Reshaping a minibinder for a gene transfer agent family protein

The target is a gene transfer agent family protein from Paracoccaceae, possibly a single domain of it.

Target sequence: MAGAVDLVWPGGENAFRLGIGELQALQTATGMGPEHLLGLLQLGSWKVEQLEAILRNGLIGGGMEKAEATRLIRQTFSRGFGVALFKPACIQIMQAALYGPEDDPVGELSAVPETVPPDLNTDDGASAASTDLAP

Starting design, a 71-residue minibinder: DDLEEIIYIINQILILLEFIRILKESVENGKLSPEEAEYFLKKFLEQMEKNLREFRERQERRERRERRERR

A model of the two together, with the target as the first chain:
């Protein structure tokens, strides 16, 4: 899994990955962009639900089924660990998502537009109607 | 660019020191065994080193791009 990090955390040893879909879900769940969220984690101004959202979406992006990820998070958080113990893993997950192998079309593909037009890649289907609305 | 790397490294050290503090507290409070804490720290350090290497590679790519764009 490109861009995944294998972490040992209180919930076990798992692969975490925040691809673009997981980053969007995380933005919706937390109400803030990924760089903003990472900044809050590093400054110590985080909320418990933010840690849970990062871990859950990271597990899903790393290949875990949604129900299983939700269950693992609930089990792990209920074990009486200090909640701050989860923060370092969250930071590494966010750093991998923002600075990892998937992150930089700018340096390697300078001729490619910096704004990523996913509709130009159309991996989901060549005839996706939603892409026809774009320029 | 050297400054950006220095700032990145300082931030990673601050994160590591906080993690060490959290691990120590968790062991003192009985939430982790000392063996678990040592293992978590080892794995965290391995990932930090990988992240630093990737950061440096990105900075090098960005610098090449920026030079081309100015010319």
């Amino acid at each position: 899994m490109a861009g995944a990090v294998d972490l040992v955390w209180p919930g076990g040893e798992n692969a975490f990955r925040l691809g673009i879909g997981e980053l969007q879900a995380l933005q919706t769940a937390t109400g803030m962009g990924p760089e903003h969220l990472l900044g809050l984690l590093q400054l110590g101004s985080w909320k418990v639900e933010q840690l849970e959202a990062i871990l859950r979406n990271g597990l899903i992006g790393g290949g875990m089924e949604k129900a299983e990820a939700t269950r693992l998070i609930r089990q792990t958080f209920s074990r009486g660990f200090g909640v701050a113990l989860f923060k370092p893993a969250c930071i590494q997950i966010m750093q991998a998502a923002l600075y990892g192998p998937e992150d930089d079309p700018v340096g390697e593909l300078s001729a490619v537009p910096e704004t990523v037009p996913p509709d130009l890649n159309t991996d989901d289907g060549a005839s996706a109607a939603s892409t026809d609305l774009a320029p | 660019d050297d400054l950006e790397e220095i700032i990145y490294i300082i931030n990673q050290i601050l994160i590591l020191l906080e993690f060490i503090r959290i691990l120590k507290e968790s062991v003192e409070n009985g939430k982790l065994s000392p063996e678990e804490a040592e293992y978590f720290l080892k794995k965290f350090l391995e990932q930090m080193e990988k992240n630093l290497r990737e950061f440096r590679e990105r900075q090098e790519r960005r610098e090449r791009r920026e030079r081309r764009e100015r010319r």

The binder lays two helices against the target. On the first, I15, F19 and I22 cover a largely nonpolar patch around target A84, L85, P88 and I91, while E18 forms a salt bridge with target K87. The connecting loop meets target G80 and F81. The second helix follows the target from V5 to P10, crosses Q92 and reaches G100.

All structures and outcomes here are computed predictions, not laboratory measurements. Each round makes substitutions in the binder and compares the result with the baseline, the best design so far.

Round 1. What does I15V+F44I do? I15 rests on target Q42 and I91, and F44 on target P88 and Q92. Prediction: the variant underperforms in silico. It finds no reliable placement, perhaps because both smaller side chains leave gaps.

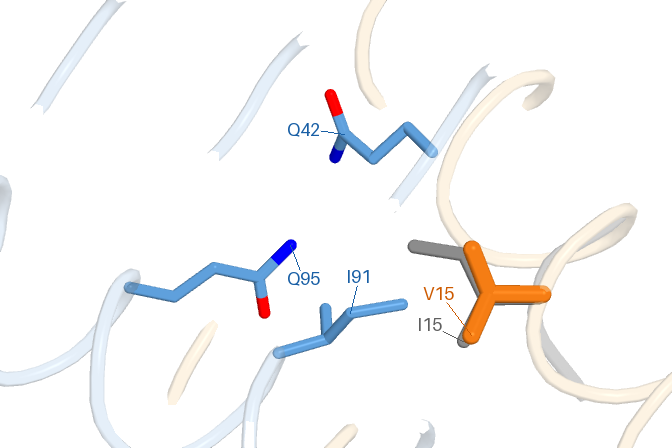
I15V near target Q42, I91 and Q95, overlaid on the earlier pose, with the old side chain gray, the new one orange and target residues blue. Dashes in these pictures mark polar contacts in a single prediction; some don't hold up in repeat predictions, and the text doesn't count them.

Round 2. How does I15Y+L32I+R65M fare? I15 touches target Q42 and I91, L32 touches target F81 and L85, and R65 has no lasting contact. Prediction: binding is reduced. The model cannot place the binder confidently. A bulky tyrosine may crowd the site, though its effect is not isolated.

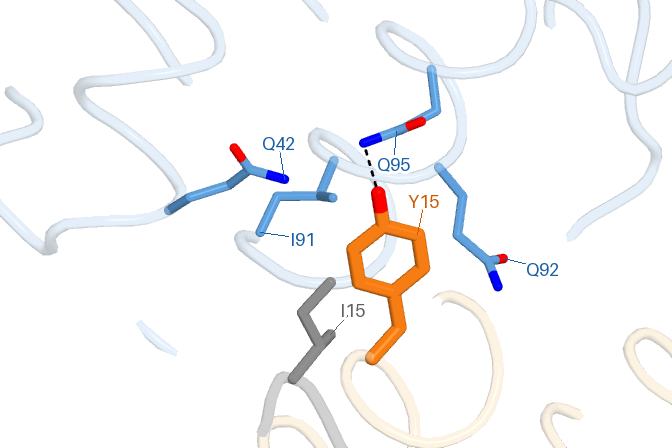
I15Y beside target Q42, I91, Q92 and Q95.

Round 3. What comes of N51Q, where the second helix's asparagine grazes target Q92 and Q95? Prediction: the substitution strongly stabilizes the complex and enters the baseline. Q51 only brushes target V5, D6, L7 and Q92, but the binder shifts, forming hydrogen bonds from N11 to target Q95 and from Q47 to the target V8 backbone. The longer side chain may help by reseating the binder.

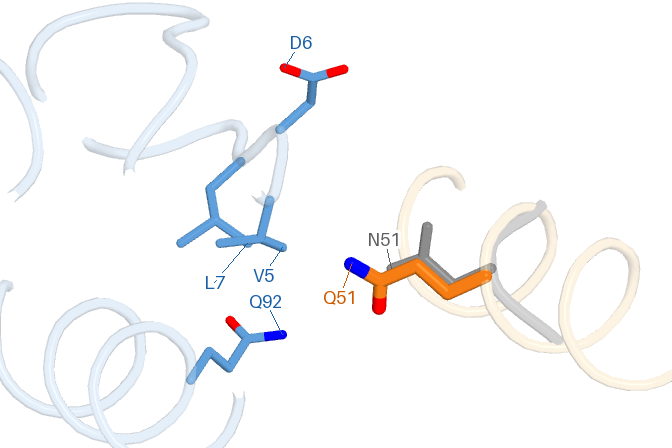
N51Q among target V5, D6, L7 and Q92, with the old binder overlaid on the new pose.

Round 4. What about Q12H+Q47L? Q12 skims target Q92, while Q47 lies on target L7 and bonds to the V8 backbone. Prediction: the pair underperforms in silico. H12 has no lasting contact. L47 lies against target V5, L7 and Q92, but a hydrocarbon side chain cannot hydrogen-bond to the strand, a possible cost.

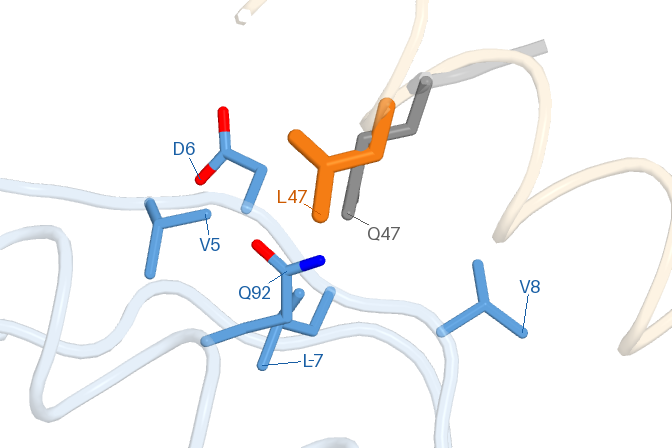
Q47L facing target V5, D6, L7, V8 and Q92.

Round 5. How does the complex respond to N11Q+R71Q? N11 hydrogen-bonds to target Q95, and R71 is free of the target. Prediction: it is destabilized. Neither glutamine holds a contact, and the shifted binder also loses Q47's backbone bond. These polar losses probably outweigh new contacts near target Y99 and P101.

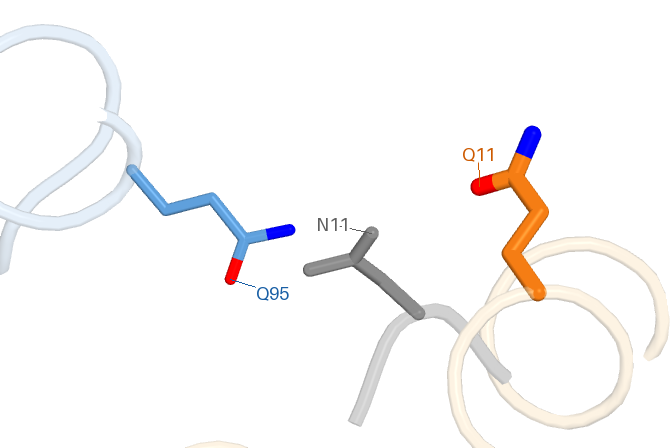
N11Q near target Q95.

Round 6. What follows from F40Y+K43E+R67E? F40 sits on target P10, K43 sits on target V8, and R67 has no partner. Prediction: binding is sharply reduced. No dependable pose emerges. An added hydroxyl or negative charge may suit this nonpolar stretch poorly.

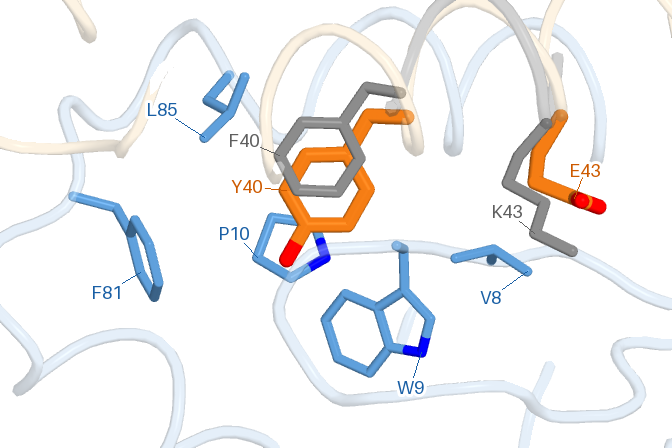
F40Y+K43E with target V8, W9, P10, F81 and L85.

Round 7. Where does Q12K+I15T+F19L lead? Q12 grazes target Q92, I15 covers target I91 and Q92, and F19 covers target P88. Prediction: the baseline outperforms it in silico. T15 and L19 both touch target P88, but position 15 leaves I91, and N11's bond disappears. Thinner nonpolar coverage is a plausible cause.

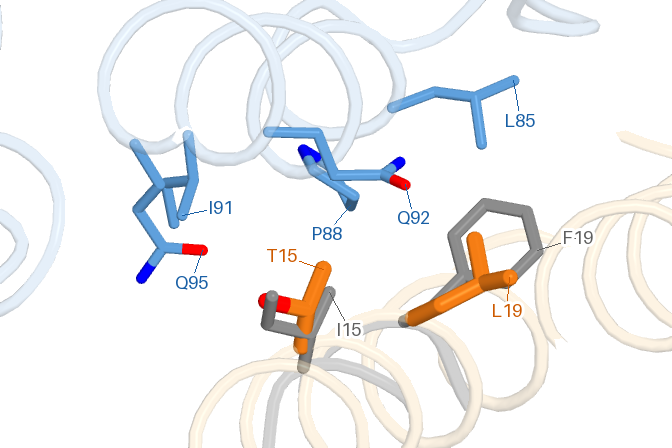
I15T+F19L against target L85, P88, I91, Q92 and Q95.

Round 8. What happens with L23Y, whose leucine just reaches target L85? Prediction: binding is reduced. Y23 presses on target L85 and hydrogen-bonds to its backbone, yet the binder moves and N11 loses target Q95. The local gain may come at the expense of the overall fit.

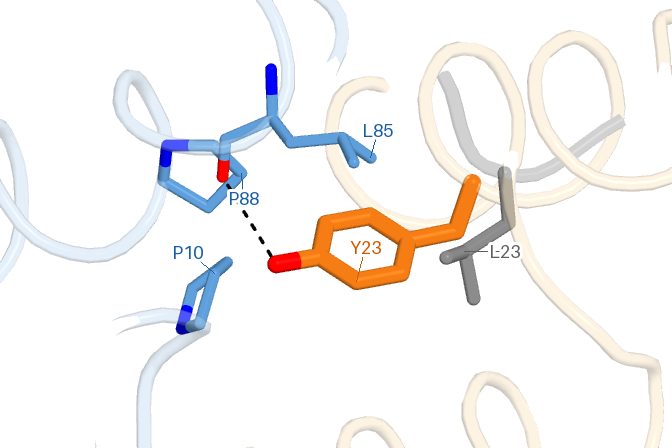
L23Y near target P10, L85 and P88.

Round 9. What is the effect of I15V+R70H? I15 contacts target I91 and Q92, while R70 stays clear. Prediction: the pair greatly destabilizes the complex. V15 keeps only target I91, and the shifted pose loses the N11 and Q47 hydrogen bonds. Since H70 also stays clear, the shorter valine is the likelier cause.

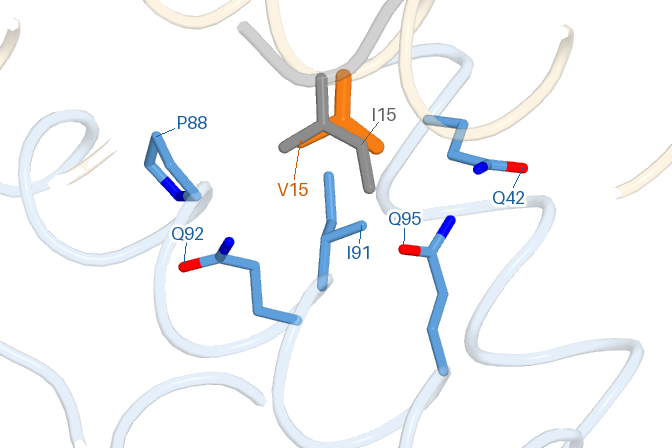
I15V among target Q42, P88, I91, Q92 and Q95.

Round 10. How does E18W+F19M+R68I compare? E18 pairs with target K87, F19 lies on target P88, and R68 has no steady partner. Prediction: it underperforms by a wide margin. Its placement is uncertain. Tryptophan cannot form the salt bridge, and flexible methionine may cover proline less well than a ring does.

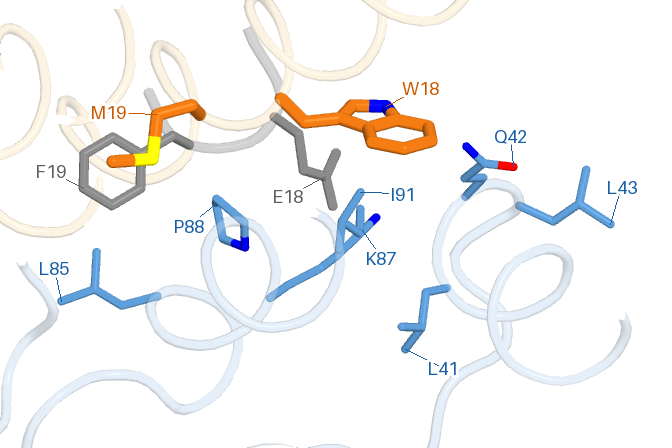
E18W+F19M with target L41, Q42, L43, L85, K87, P88 and I91.

Round 11. What does E18D+E28K+Q51N bring? E18 pairs with target K87, E28 is off the interface, and Q51 brushes target V5, D6, L7 and Q92. Prediction: binding is improved, and all three carry forward. D18 keeps the salt bridge, N51 hydrogen-bonds to target Q92, and F44 regains target P88 in a shifted pose. No single substitution can take the credit.

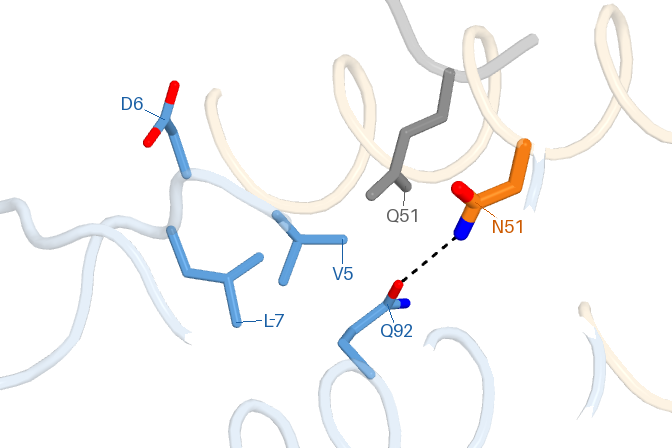
Q51N beside target V5, D6, L7 and Q92.

Round 12. What results from N51Q+R58Y? N51 bonds to target Q92, while R58 bonds to the target backbone from Y99 to P101 and touches D104. Prediction: the variant far outperforms the baseline in silico and replaces it. Q51 now hydrogen-bonds to both target Q95 and the Q92 backbone. Y58 and binder Y8 settle on target Y99, and Q12 bonds to target Q95. Aromatic packing and glutamine's reach probably both contribute.

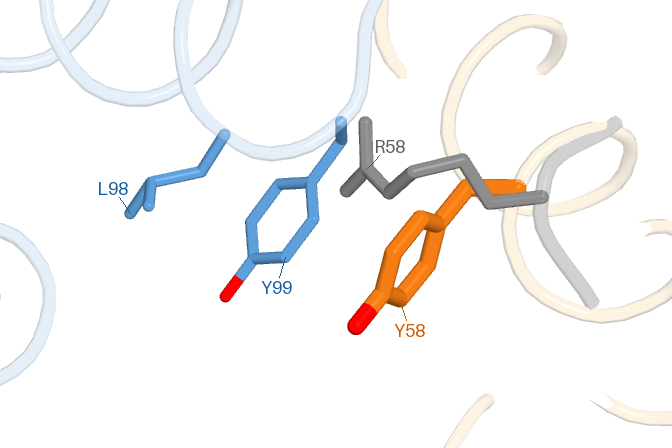
R58Y by target L98 and Y99, with the old binder overlaid on the new pose.

Round 13. What does M48S do, given methionine's light contact with target Q92? Prediction: binding is essentially unchanged, and the baseline stays. S48 hydrogen-bonds to target Q92, but the binder's loop loses a bond to G80 and contact with L85, so the effects may cancel.

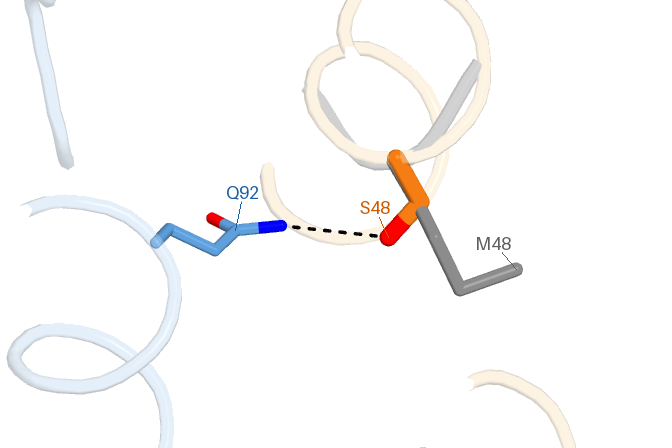
M48S next to target Q92, with the old binder overlaid on the new pose.

Round 14. What about K31V+Q47H+Q51T? K31 bonds to the target G80 backbone, Q47 lies on target V5, L7 and Q92, and Q51 links target Q92 and Q95. Prediction: the complex is heavily destabilized. V31 touches target F81 and H47 bonds to the target D6 backbone, while T51 merely rests on Q95. Threonine seems too short to keep glutamine's bonds, though all three may contribute.

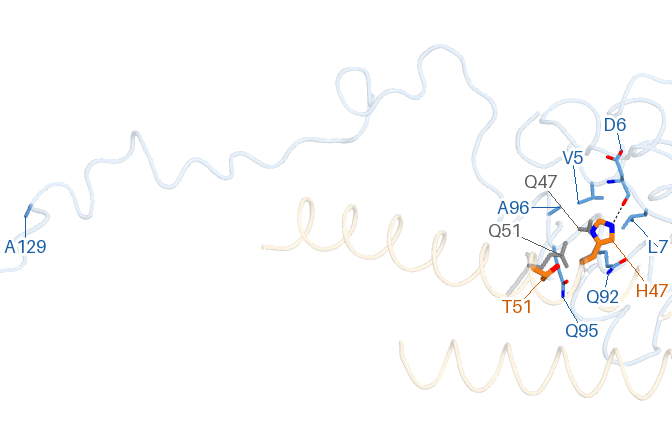
Q47H+Q51T with target V5, D6, L7, Q92, Q95, A96 and A129.

Round 15. How does F44Y+F55H fare? F44 covers target P88 and Q92, and F55 lies on target Y99. Prediction: binding drops steeply. Y44 keeps both neighbors but loses a backbone hydrogen bond involving target Q92. H55 and binder Y8 both leave target Y99, suggesting that the aromatic cluster matters.

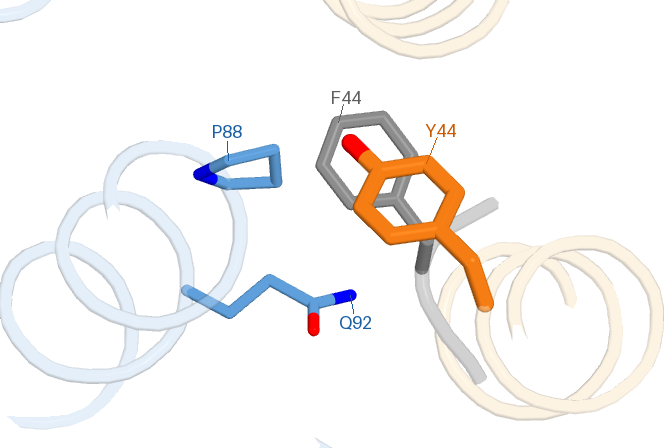
F44Y against target P88 and Q92.

Round 16. What comes of E46I, at a position with no lasting target contact? Prediction: the variant performs about the same in silico and is not kept. I46 also stays clear of the target, which likely explains the tie.

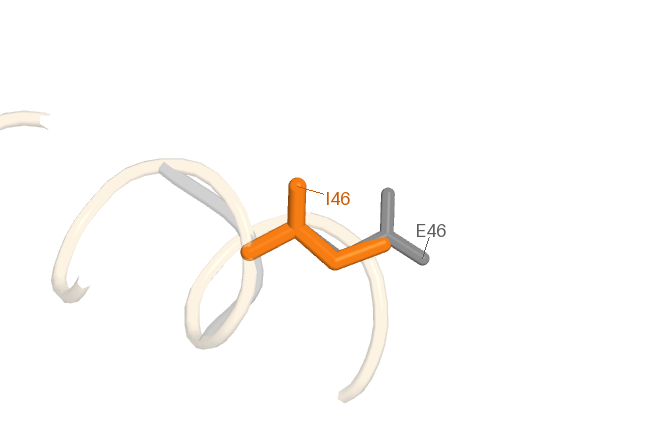
E46I, with the old binder overlaid on the new pose and no target residue close enough to draw.

Round 17. What follows from K43Q+Q51N+Y58R? K43 touches target V8, Q51 bonds to target Q92 and Q95, and Y58 lies on target Y99. Prediction: binding is greatly reduced. Q43 still touches V8, but N51 bonds only to Q92, and R58 trades ring packing for backbone bonds. Undoing round 12 probably accounts for the fall.

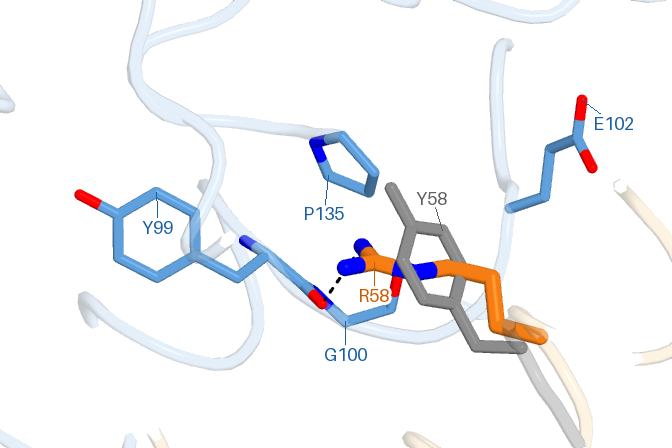
Y58R near target Y99, G100, E102 and P135, with the old binder overlaid on the new pose.

Round 18. What is the effect of Q47S+K50S? Q47 spans target V5, L7 and Q92, and K50 grazes target A4. Prediction: the pair destabilizes the complex. S47 makes only faint contacts, S50 makes none that last, and F40 leaves target P10. Serine appears too small to fill the space along the strand.

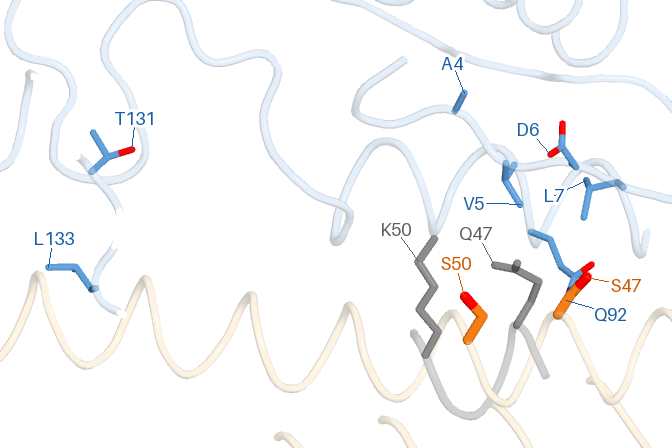
Q47S+K50S with target A4, V5, D6, L7, Q92, T131 and L133.

The best design comes from round 12 and differs from the start by E18D+E28K+N51Q+R58Y. It far outperforms the start in silico, and its interface is modelled with confidence.

Final design: DDLEEIIYIINQILILLDFIRILKESVKNGKLSPEEAEYFLKKFLEQMEKQLREFREYQERRERRERRERR

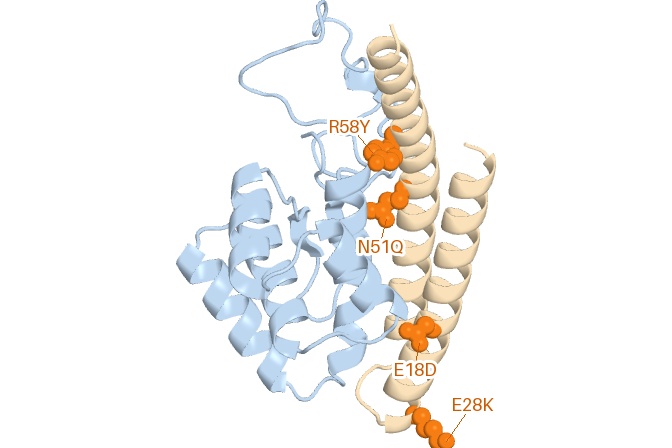
The final complex, with the target pale blue, the binder pale orange and the side chains changed from the start as orange spheres.

What does this target want? The predictions favor full nonpolar coverage of target L85, P88 and I91 by binder I15, F19, I22 and F44, and of target V8 to P10 by Y39, F40 and the long chain of K43. They favor an acid at binder position 18, opposite target K87. Around target Q92 and Q95 and the neighboring strand, they favor glutamine at positions 12, 47 and 51, although asparagine at 51 also appears in an improved variant. Target Y99 suits the rings of Y8, F55 and Y58, while binder R61 and R65 pair with target E102.

The predictions argue against shrinking positions 15 or 47, placing tyrosine at 23, or breaking up the aromatic cluster. Many of these preferences rest on combined substitutions and remain tentative. An added hydrogen bond alone is no sign of better predicted binding, since contacts elsewhere can be lost with it.